# Varying a nanobody against an anti-sigma factor antagonist

A phenylalanine, paired with another in a loop near two helices, marked the site on the target, an anti-sigma factor antagonist from Amycolatopsis. The binder was a nanobody. All structures and binding effects were computed, with nothing measured in the laboratory.

Target sequence: MATAETGFSLTVSDGARVVVTGELDLVTSPKLQEALAELVEAGTPAIEADLTGVTFFDSSALNVLLQTQKLVGEREVTLTISPSRQVRRVIDLTGVAEQFTLA

Starting nanobody: QVQLQESGGGLVQAGGSLRLSCAASGNTRSILVMGWYRQAPGKEREFVAAISNVGITDYADSVKGRFTISRDNAKNTVYLQMNSLKPEDTAVYYCASDLERYWGQGTQVTVSS

The two are predicted to dock like this:
Amino acid sequence: MATAETGFSLTVSDGARVVVTGELDLVTSPKLQEALAELVEAGTPAIEADLTGVTFFDSSALNVLLQTQKLVGEREVTLTISPSRQVRRVIDLTGVAEQFTLA
Amino acid sequence: QVQLQESGGGLVQAGGSLRLSCAASGNTRSILVMGWYRQAPGKEREFVAAISNVGITDYADSVKGRFTISRDNAKNTVYLQMNSLKPEDTAVYYCASDLERYWGQGTQVTVSS
């Protein structure tokens, strides 16, 4: 069953880059979690999370990024996050920016 | 859905103080950042202050040292203490959650000289 939520989009390109547009919340964040976890489990050496198109970012989304960072830290995998202005500000204001590689 | 309700605006003389409140209701447990923006007549809405769920704050340069944002997590409420008010602070003040996703209806602050 294919579902599309208004304004939300997630694609994986080149087998290493996850591009998200729209809102990351309790409903949509599990889709990001699944995509990133699959890349980590596949042994992708350098994963990019392109969140430059993300317009909303809450605690469910932040938890996905933190858990993914923990997973990559247990392996020889790197995660680079490209935040939108809104995402970057949330990361900075929650005090966890040092846990990530931010482009 | 998150609903935001501002209060505490009014008319005050220059040099005076006001305290704005913003009560959040609805699905508030996922909110990481709340803040204040303002819009003066004929100007674009501008950032004033923000506070995160862990208490880290940020301020526009124009209000640093005069305004203080704080929060009461038990009440899901943020406050903006505005001291040493100037006529330039006259604006409608809007509460916002997650920086720009949810907005209150605004509260008028008017500072007379």
């Amino acid at each position: 069953m294919a579902t599309a939520e208004t304004g939300f989009s997630l694609t994986v390109s080149d087998g290493a880059r996850v591009v998200v547009t729209g809102e990351l919340d309790l409903v949509t964040s599990p889709k990001l979690q699944e995509a990133l976890a699959e890349l980590v489990e596949a042994g992708t050496p350098a994963i990019e999370a392109d969140l430059t198109g993300v317009t909303f970012f809450d605690s469910s989304a932040l938890n996905v990024l933190l858990q993914t960072q923990k997973l990559v830290g247990e392996r020889e995998v790197t995660l680079t996050i490209s935040p939108s202005r809104q995402v970057r500000r949330v990361i900075d204001l929650t005090g966890v920016a040092e846990q990530f590689t931010l482009a | 859905q998150v609903q935001l309700q501002e209060s505490g605006g009014g008319l005050v003389q220059a040099g005076g103080s006001l305290r704005l409140s913003c009560a959040a209701s609805g699905n508030t447990r996922s909110i990481l950042v709340m803040g204040w923006y303002r819009q003066a007549p004929g100007k674009e809405r501008e950032f004033v202050a923000a506070i995160s769920n862990v208490g880290i704050t940020d301020y526009a340069d124009s209000v640093k040292g005069r305004f203080t944002i704080s929060r009461d997590n038990a009440k899901n409420t943020v406050y903006l203490q505005m001291n040493s008010l100037k006529p330039e602070d006259t604006a409608v003040y809007y509460c916002a959650s997650d920086l720009e996703r949810y907005w209150g209806q605004g509260t008028q602050v008017t500072v007379s000289s």

Numbering ran sequentially along each chain rather than following an antibody scheme. Every substitution was made in the nanobody, and each variant was compared with the baseline, the best design so far.

## 1. Positions 33, 53 and 54

Changing valine 33 to tyrosine in CDR1, with asparagine 53 to arginine and valine 54 to isoleucine in CDR2, was predicted to be deleterious. Neither this variant nor the starting design could be placed reliably on the target, so no contacts explained the difference.

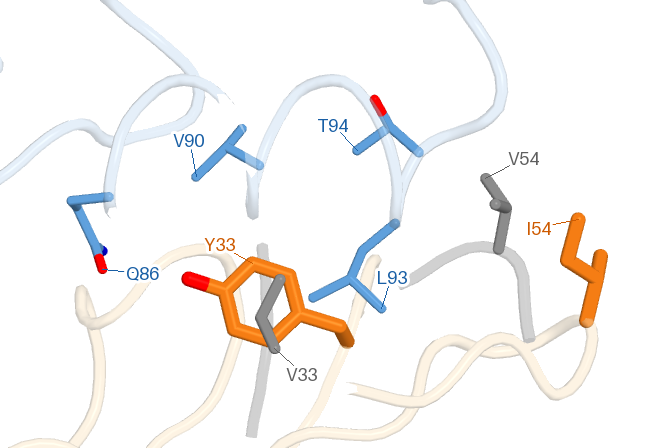
Valine 33 to tyrosine and valine 54 to isoleucine near target Val90 and Leu93, with old side chains gray, new ones orange and target residues blue. Each close-up shows one of several predicted models, with close polar atoms joined by dashes; the description keeps to bonds found in a majority of the models.

## 2. Positions 56 and 98

Isoleucine 56 to glycine in CDR2 and aspartate 98 to glutamine in CDR3 were together expected to enhance affinity. A credible pose emerged, with Gly56 grazing target Leu93 and Gln98 hydrogen bonding to the backbone of target Phe57. Glutamine's longer, neutral side chain may have suited that loop better than aspartate. Both substitutions entered the baseline.

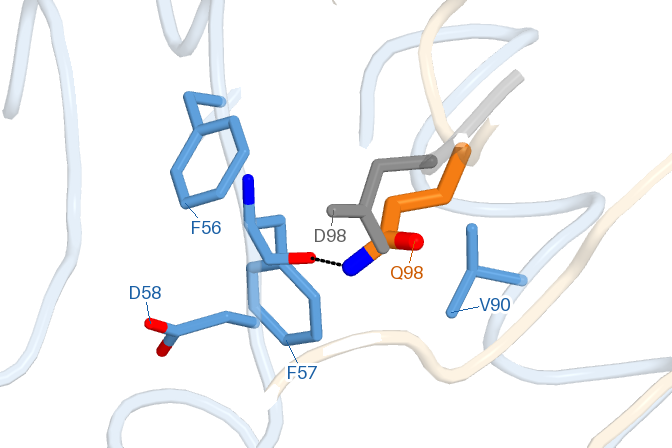
Aspartate 98 to glutamine beside target Phe56, Phe57 and Asp58.

## 3. Positions 30 and 99

With serine 30 to lysine in CDR1 and leucine 99 to tyrosine in CDR3, predicted binding was much weaker. Ser30 had rested against target Asp58, and Leu99 against target Thr55, Phe56, Phe57, Gln86 and Val87. The variant had no dependable pose, perhaps because a larger side chain did not fit at one of these spots.

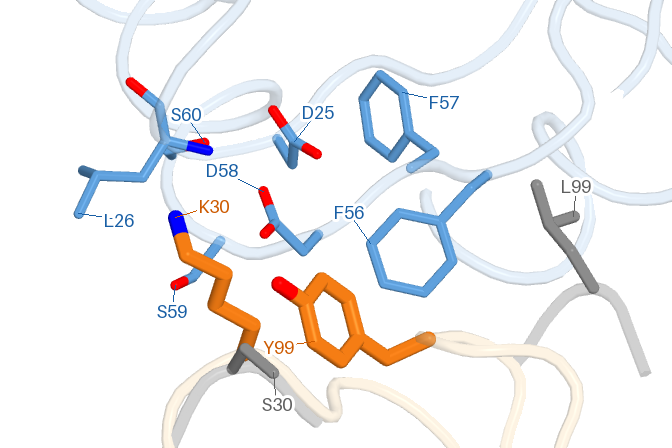
Leucine 99 to tyrosine and serine 30 to lysine, overlaid on the earlier pose near target Phe56, Asp58 and Ser59.

## 4. Positions 99, 101 and 102

A CDR3 variant combining leucine 99 to alanine, arginine 101 to threonine and tyrosine 102 to glycine scored below the baseline. Ala99 touched only target Phe56. Arg101 had formed a salt bridge with target Glu23 and, like Tyr102, packed against target Phe56. Their replacements made no lasting contact, suggesting that charge and coverage of the aromatic ring mattered.

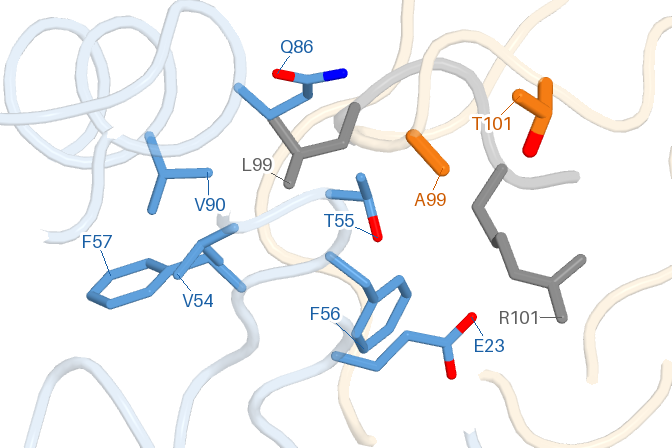
Leucine 99 to alanine and arginine 101 to threonine near target Glu23, Phe56 and Gln86.

## 5. Positions 98 and 99

Glutamine 98 to tryptophan plus leucine 99 to lysine was predicted to diminish binding sharply. The binder's placement became uncertain. The pair removed the amide that had bonded to the backbone of target Phe57 and put a charge where leucine had met largely nonpolar neighbors. Either could have been responsible.

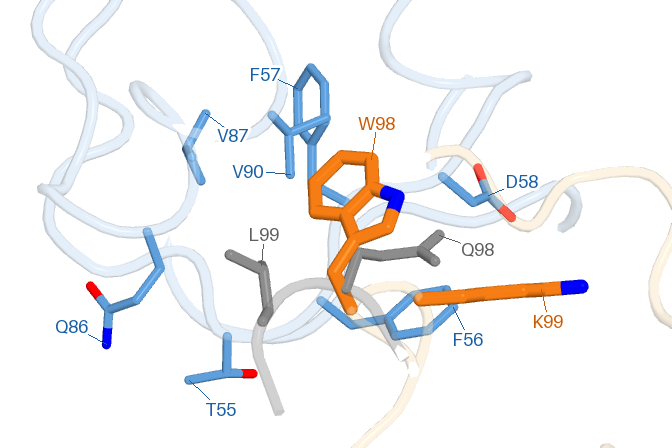
Glutamine 98 to tryptophan and leucine 99 to lysine, overlaid on the earlier pose by target Phe56, Phe57 and Val87.

## 6. Positions 56 and 101

Glycine 56 to proline, paired with arginine 101 to methionine, was expected to reduce affinity greatly. No trustworthy pose remained. Methionine could not reproduce arginine's salt bridge with target Glu23, while proline may have constrained the CDR2 backbone near target Leu93.

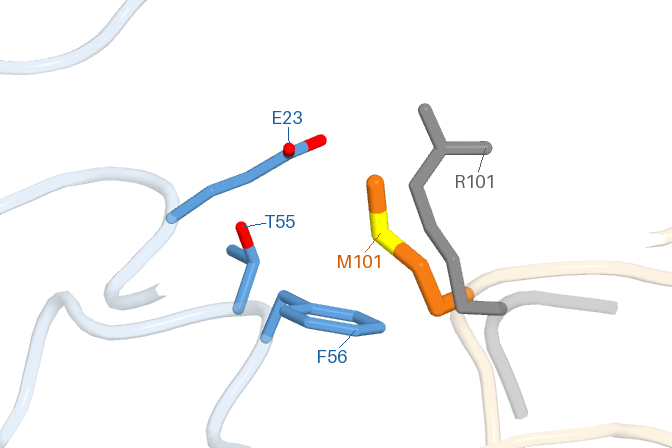
Arginine 101 to methionine beside target Glu23, Thr55 and Phe56.

## 7. Positions 33 and 101

The variant carrying valine 33 to phenylalanine and arginine 101 to tryptophan scored far below the baseline. It too lacked a reliable pose. Val33 had nestled against target Val90 and Leu93, where a ring may have been too bulky, and tryptophan offered no charge for target Glu23.

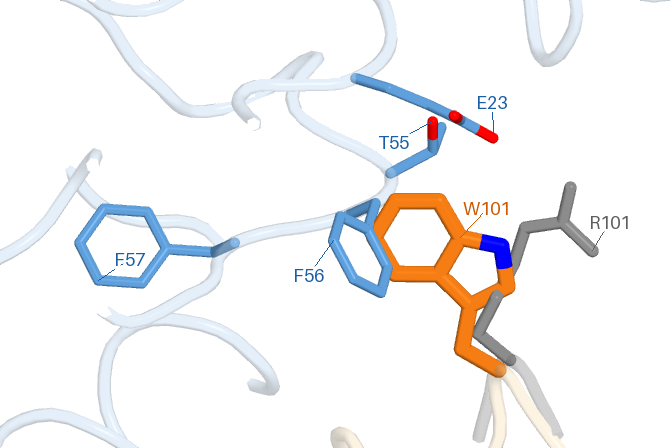
Arginine 101 to tryptophan, overlaid on the earlier pose near target Glu23 and Phe56.

## 8. Positions 52 and 98

Serine 52 to histidine in CDR2, with glutamine 98 to threonine, was predicted to be strongly deleterious. Ser52 had hydrogen bonded to the backbone of target Leu93 and packed against that residue and Thr94. The variant could not be placed with confidence. Histidine may have crowded this helix, or threonine may have fallen short of the target's Phe57 backbone.

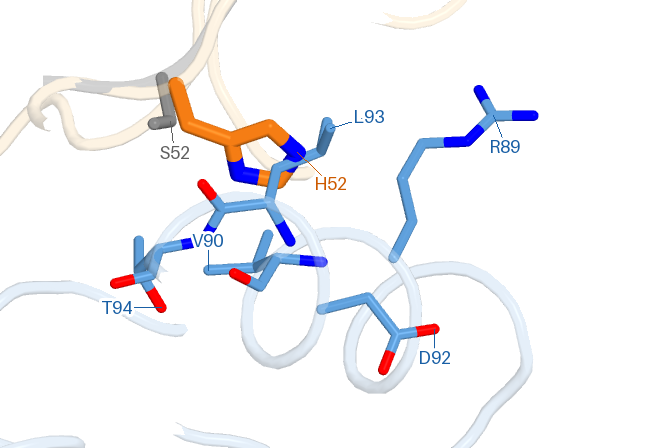
Serine 52 to histidine, overlaid on the earlier pose beside target Leu93 and Thr94.

## 9. Positions 99 and 102

After leucine 99 to lysine and tyrosine 102 to valine, predicted binding was far weaker. Both original residues had packed against target Phe56, and no convincing pose survived their replacement. Lys99 had now appeared twice with this result, although never alone.

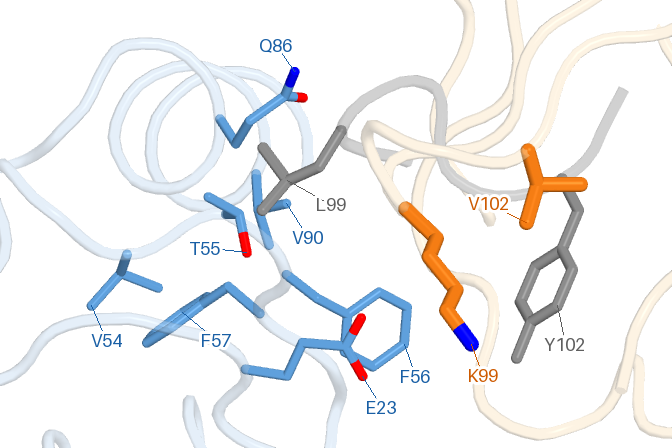
Leucine 99 to lysine and tyrosine 102 to valine around target Thr55, Phe56 and Phe57.

## 10. Positions 99 and 101

Leucine 99 to glycine together with arginine 101 to lysine was predicted to boost binding substantially. Gly99 gave up leucine's broad packing and only brushed target Thr55 and Gln86. Lys101 kept the salt bridge with target Glu23 and packed against both it and Phe56. In CDR1, Ser30 gained a backbone-to-backbone hydrogen bond with target Ser59.

Glycine's small size and flexibility may have let the binder settle differently, though the two substitutions were not separated. Both were carried into the baseline.

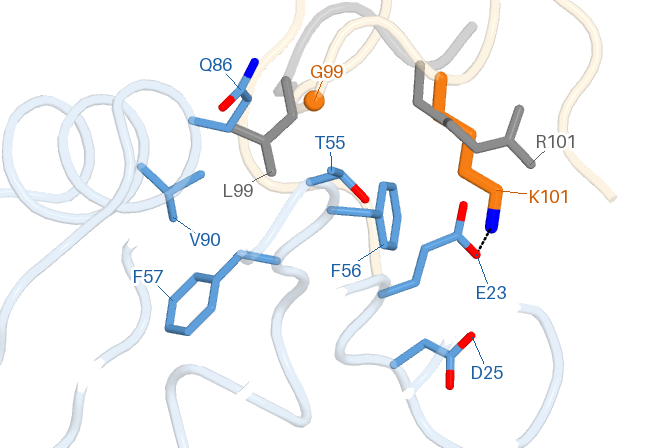
Leucine 99 to glycine and arginine 101 to lysine near target Glu23, Phe56 and Gln86.

## 11. Positions 32 and 99

Leucine 32 to phenylalanine in CDR1, alongside glycine 99 to isoleucine, was expected to reduce affinity markedly. Leu32 had sat among target Asp58, Ser59, Leu62, Val90 and Thr94. The variant's pose was unreliable, plausibly because a ring overfilled that niche or branched isoleucine hindered CDR3.

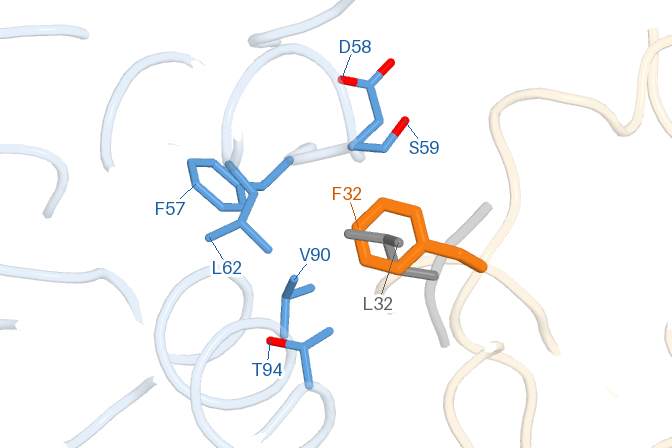
Leucine 32 to phenylalanine among target Ser59, Leu62, Val90 and Thr94.

## 12. Positions 98 and 101

Combining glutamine 98 to asparagine with lysine 101 to arginine was predicted to diminish binding. The shorter Asn98 still touched target Phe56 but lost the packing on Val90 and the hydrogen bond to Phe57. Those losses may have outweighed the gains: Arg101 bridged to target Asp25 as well as Glu23, and Val33 reached target Arg89.

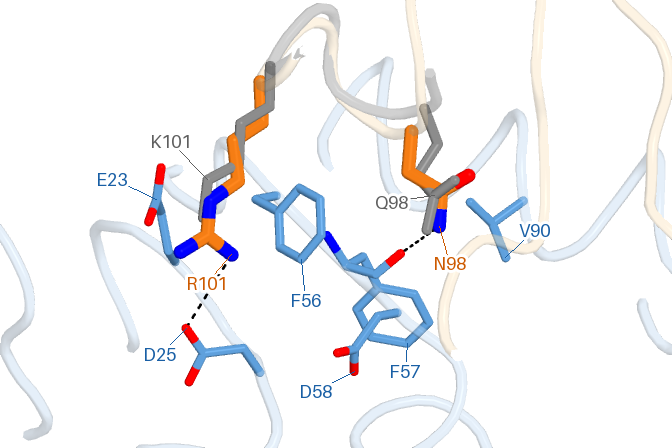
Glutamine 98 to asparagine and lysine 101 to arginine near target Glu23, Asp25, Phe57 and Val90.

## 13. Positions 54 and 58

Valine 54 to glutamine and aspartate 58 to asparagine, both in CDR2, scored well below the baseline. Gln54 packed on target Thr94 as valine had. The binder's Asp58 had lightly touched target Arg89 and Leu93, whereas Asn58 packed on Leu93 alone. Losing a negative charge near the arginine may have hurt, but the contacts hardly explained so large a drop.

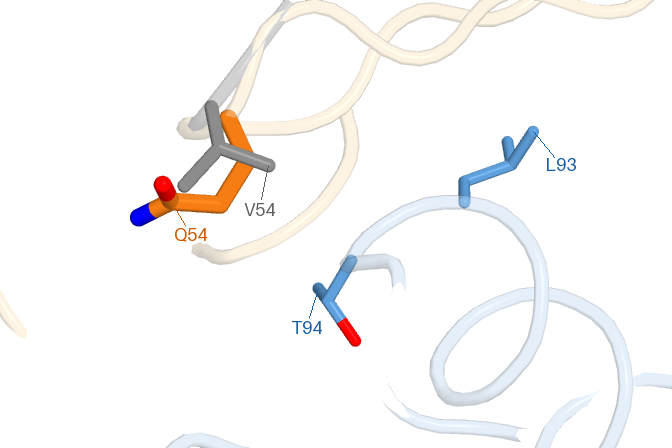
Valine 54 to glutamine beside target Leu93 and Thr94.

## 14. Positions 56, 99 and 102

With glycine 56 to phenylalanine, glycine 99 to threonine and tyrosine 102 to alanine, predicted binding was much weaker. The new phenylalanine lay against target Leu93 and Gly95, and Thr99 against target Asp58 and Val90. Gln98 reached target Arg89, and Lys101 added a salt bridge with target Asp25.

However, Ala102 left target Phe56, Ser30 and Leu32 lost target Asp58, and Ser30's backbone bond to target Ser59 disappeared. The added contacts apparently came at CDR1's expense.

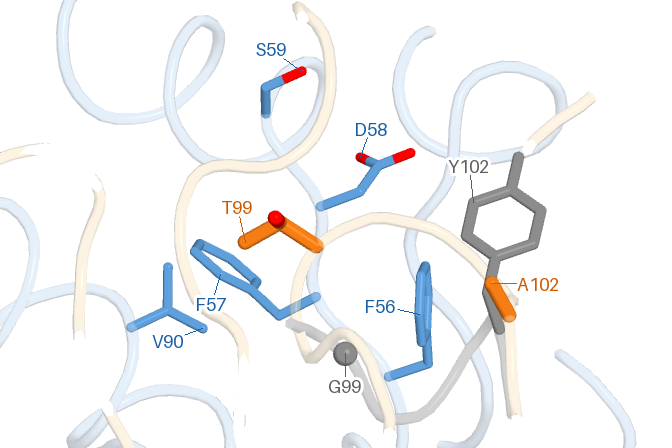
Glycine 99 to threonine and tyrosine 102 to alanine near target Phe56, Asp58 and Val90, with the old binder overlaid on the new pose.

## 15. Positions 56 and 101

Glycine 56 to isoleucine plus lysine 101 to arginine was predicted to be highly deleterious. Ile56 pressed more fully on target Leu93, and Arg101 again paired with target Glu23 and Asp25, but Gln98 lost its packing on target Val90. The extra salt bridge did not rescue the variant, and bulk in CDR2 may have shifted the fit.

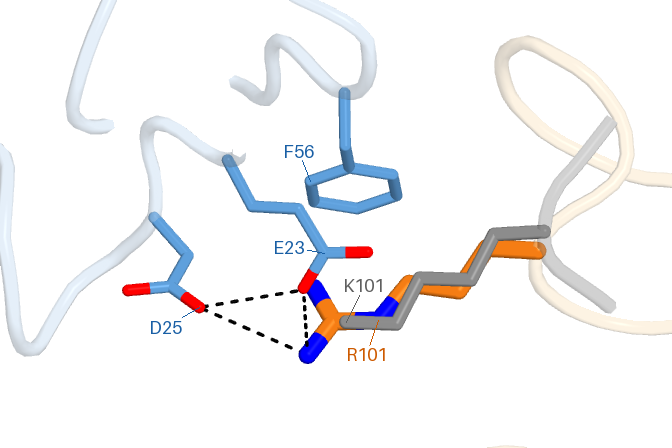
Lysine 101 to arginine beside target Glu23, Asp25 and Phe56.

## 16. Positions 56 and 57

In CDR2, glycine 56 to leucine with threonine 57 to phenylalanine was expected to reduce affinity considerably. Leu56 packed on target Leu93, which the new phenylalanine only skimmed, as threonine had. Glu100 gained packing and a hydrogen bond with target Gln86, but Leu32 lost target Asp58 and Ser52 lost target Thr94. Again, a larger residue 56 seemed to disturb contacts elsewhere.

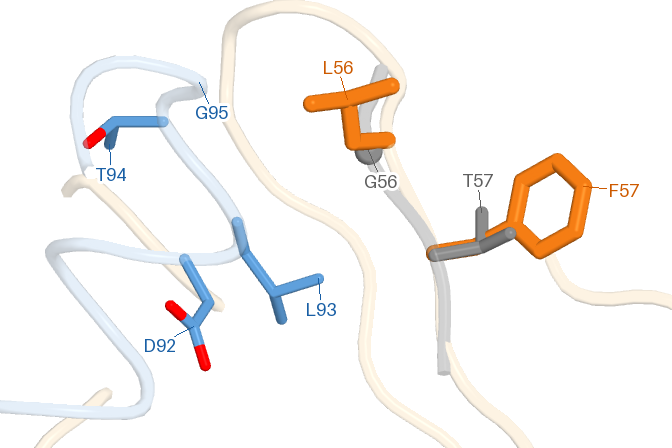
Glycine 56 to leucine and threonine 57 to phenylalanine near target Leu93, Thr94 and Gly95.

## 17. Positions 28, 30 and 34

Threonine 28 to isoleucine, serine 30 to glycine and methionine 34 to isoleucine, all in CDR1, together scored above the baseline. Positions 28 and 34 made no persistent target contact before or after. Gly30 kept the backbone bond to target Ser59, while both it and Leu32 ceased packing on target Asp58. The contacts did not account for the gain, which may have reflected the loop's own shape. All three substitutions were kept.

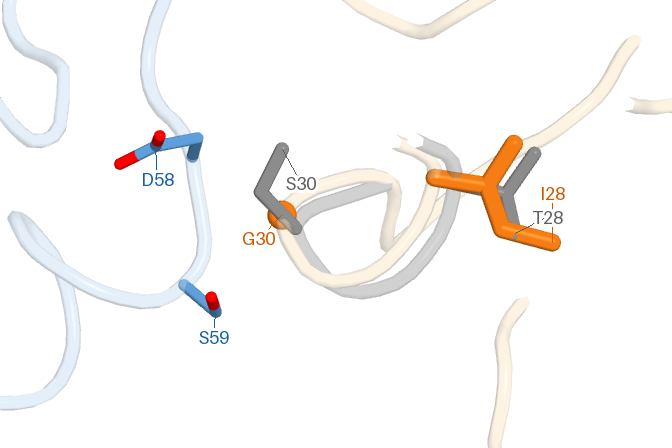
Serine 30 to glycine and threonine 28 to isoleucine, shown with target Asp58 and Ser59.

## The resulting design

This variant was the overall best, with a confidently modelled interface and far stronger predicted binding than the start. It carried Ile28, Gly30, Ile34, Gly56, Gln98, Gly99 and Lys101.

Final nanobody: QVQLQESGGGLVQAGGSLRLSCAASGNIRGILVIGWYRQAPGKEREFVAAISNVGGTDYADSVKGRFTISRDNAKNTVYLQMNSLKPEDTAVYYCASQGEKYWGQGTQVTVSS

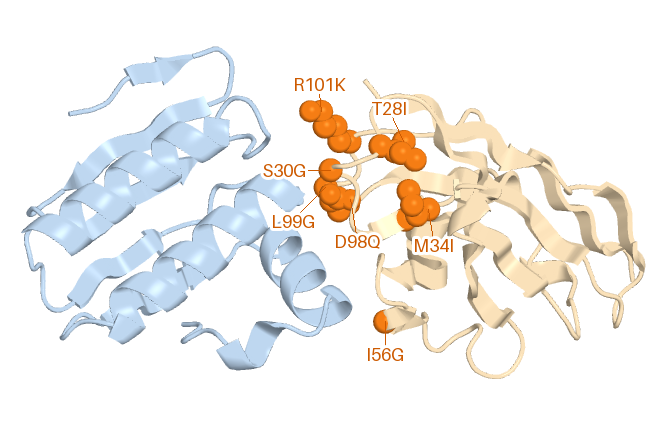
The whole final complex, with the target pale blue, the binder pale orange and side chains that differ from the start as orange spheres.

## What the predictions favored

Around target Phe56, the predictions favored a long amide at binder position 98 to reach the Phe57 backbone, lysine at 101 to pair with Glu23, and tyrosine at 102 against the ring. Gly99 hydrogen bonded through its backbone to target Gln86.

On the target's helices, they favored moderately sized aliphatic residues: Leu32 against Leu62 and Val90, Val33 against Val90 and Leu93, and Val54 against Thr94. The binder's small, polar Ser52 bonded to the Leu93 backbone, and the backbones of Arg29 and Gly30 held target Ser59. The acidic binder residues Asp58 and Glu100 paired with target Arg89 and Arg85, respectively, and framework Phe47 packed on Arg89.

Because substitutions always came in groups, the warnings were inferences: avoid rings at binder positions 32, 33 and 52, bulk in place of Gly56 or Gly99, shorter side chains at 98 or 102, and neutral residues at 58 or 101.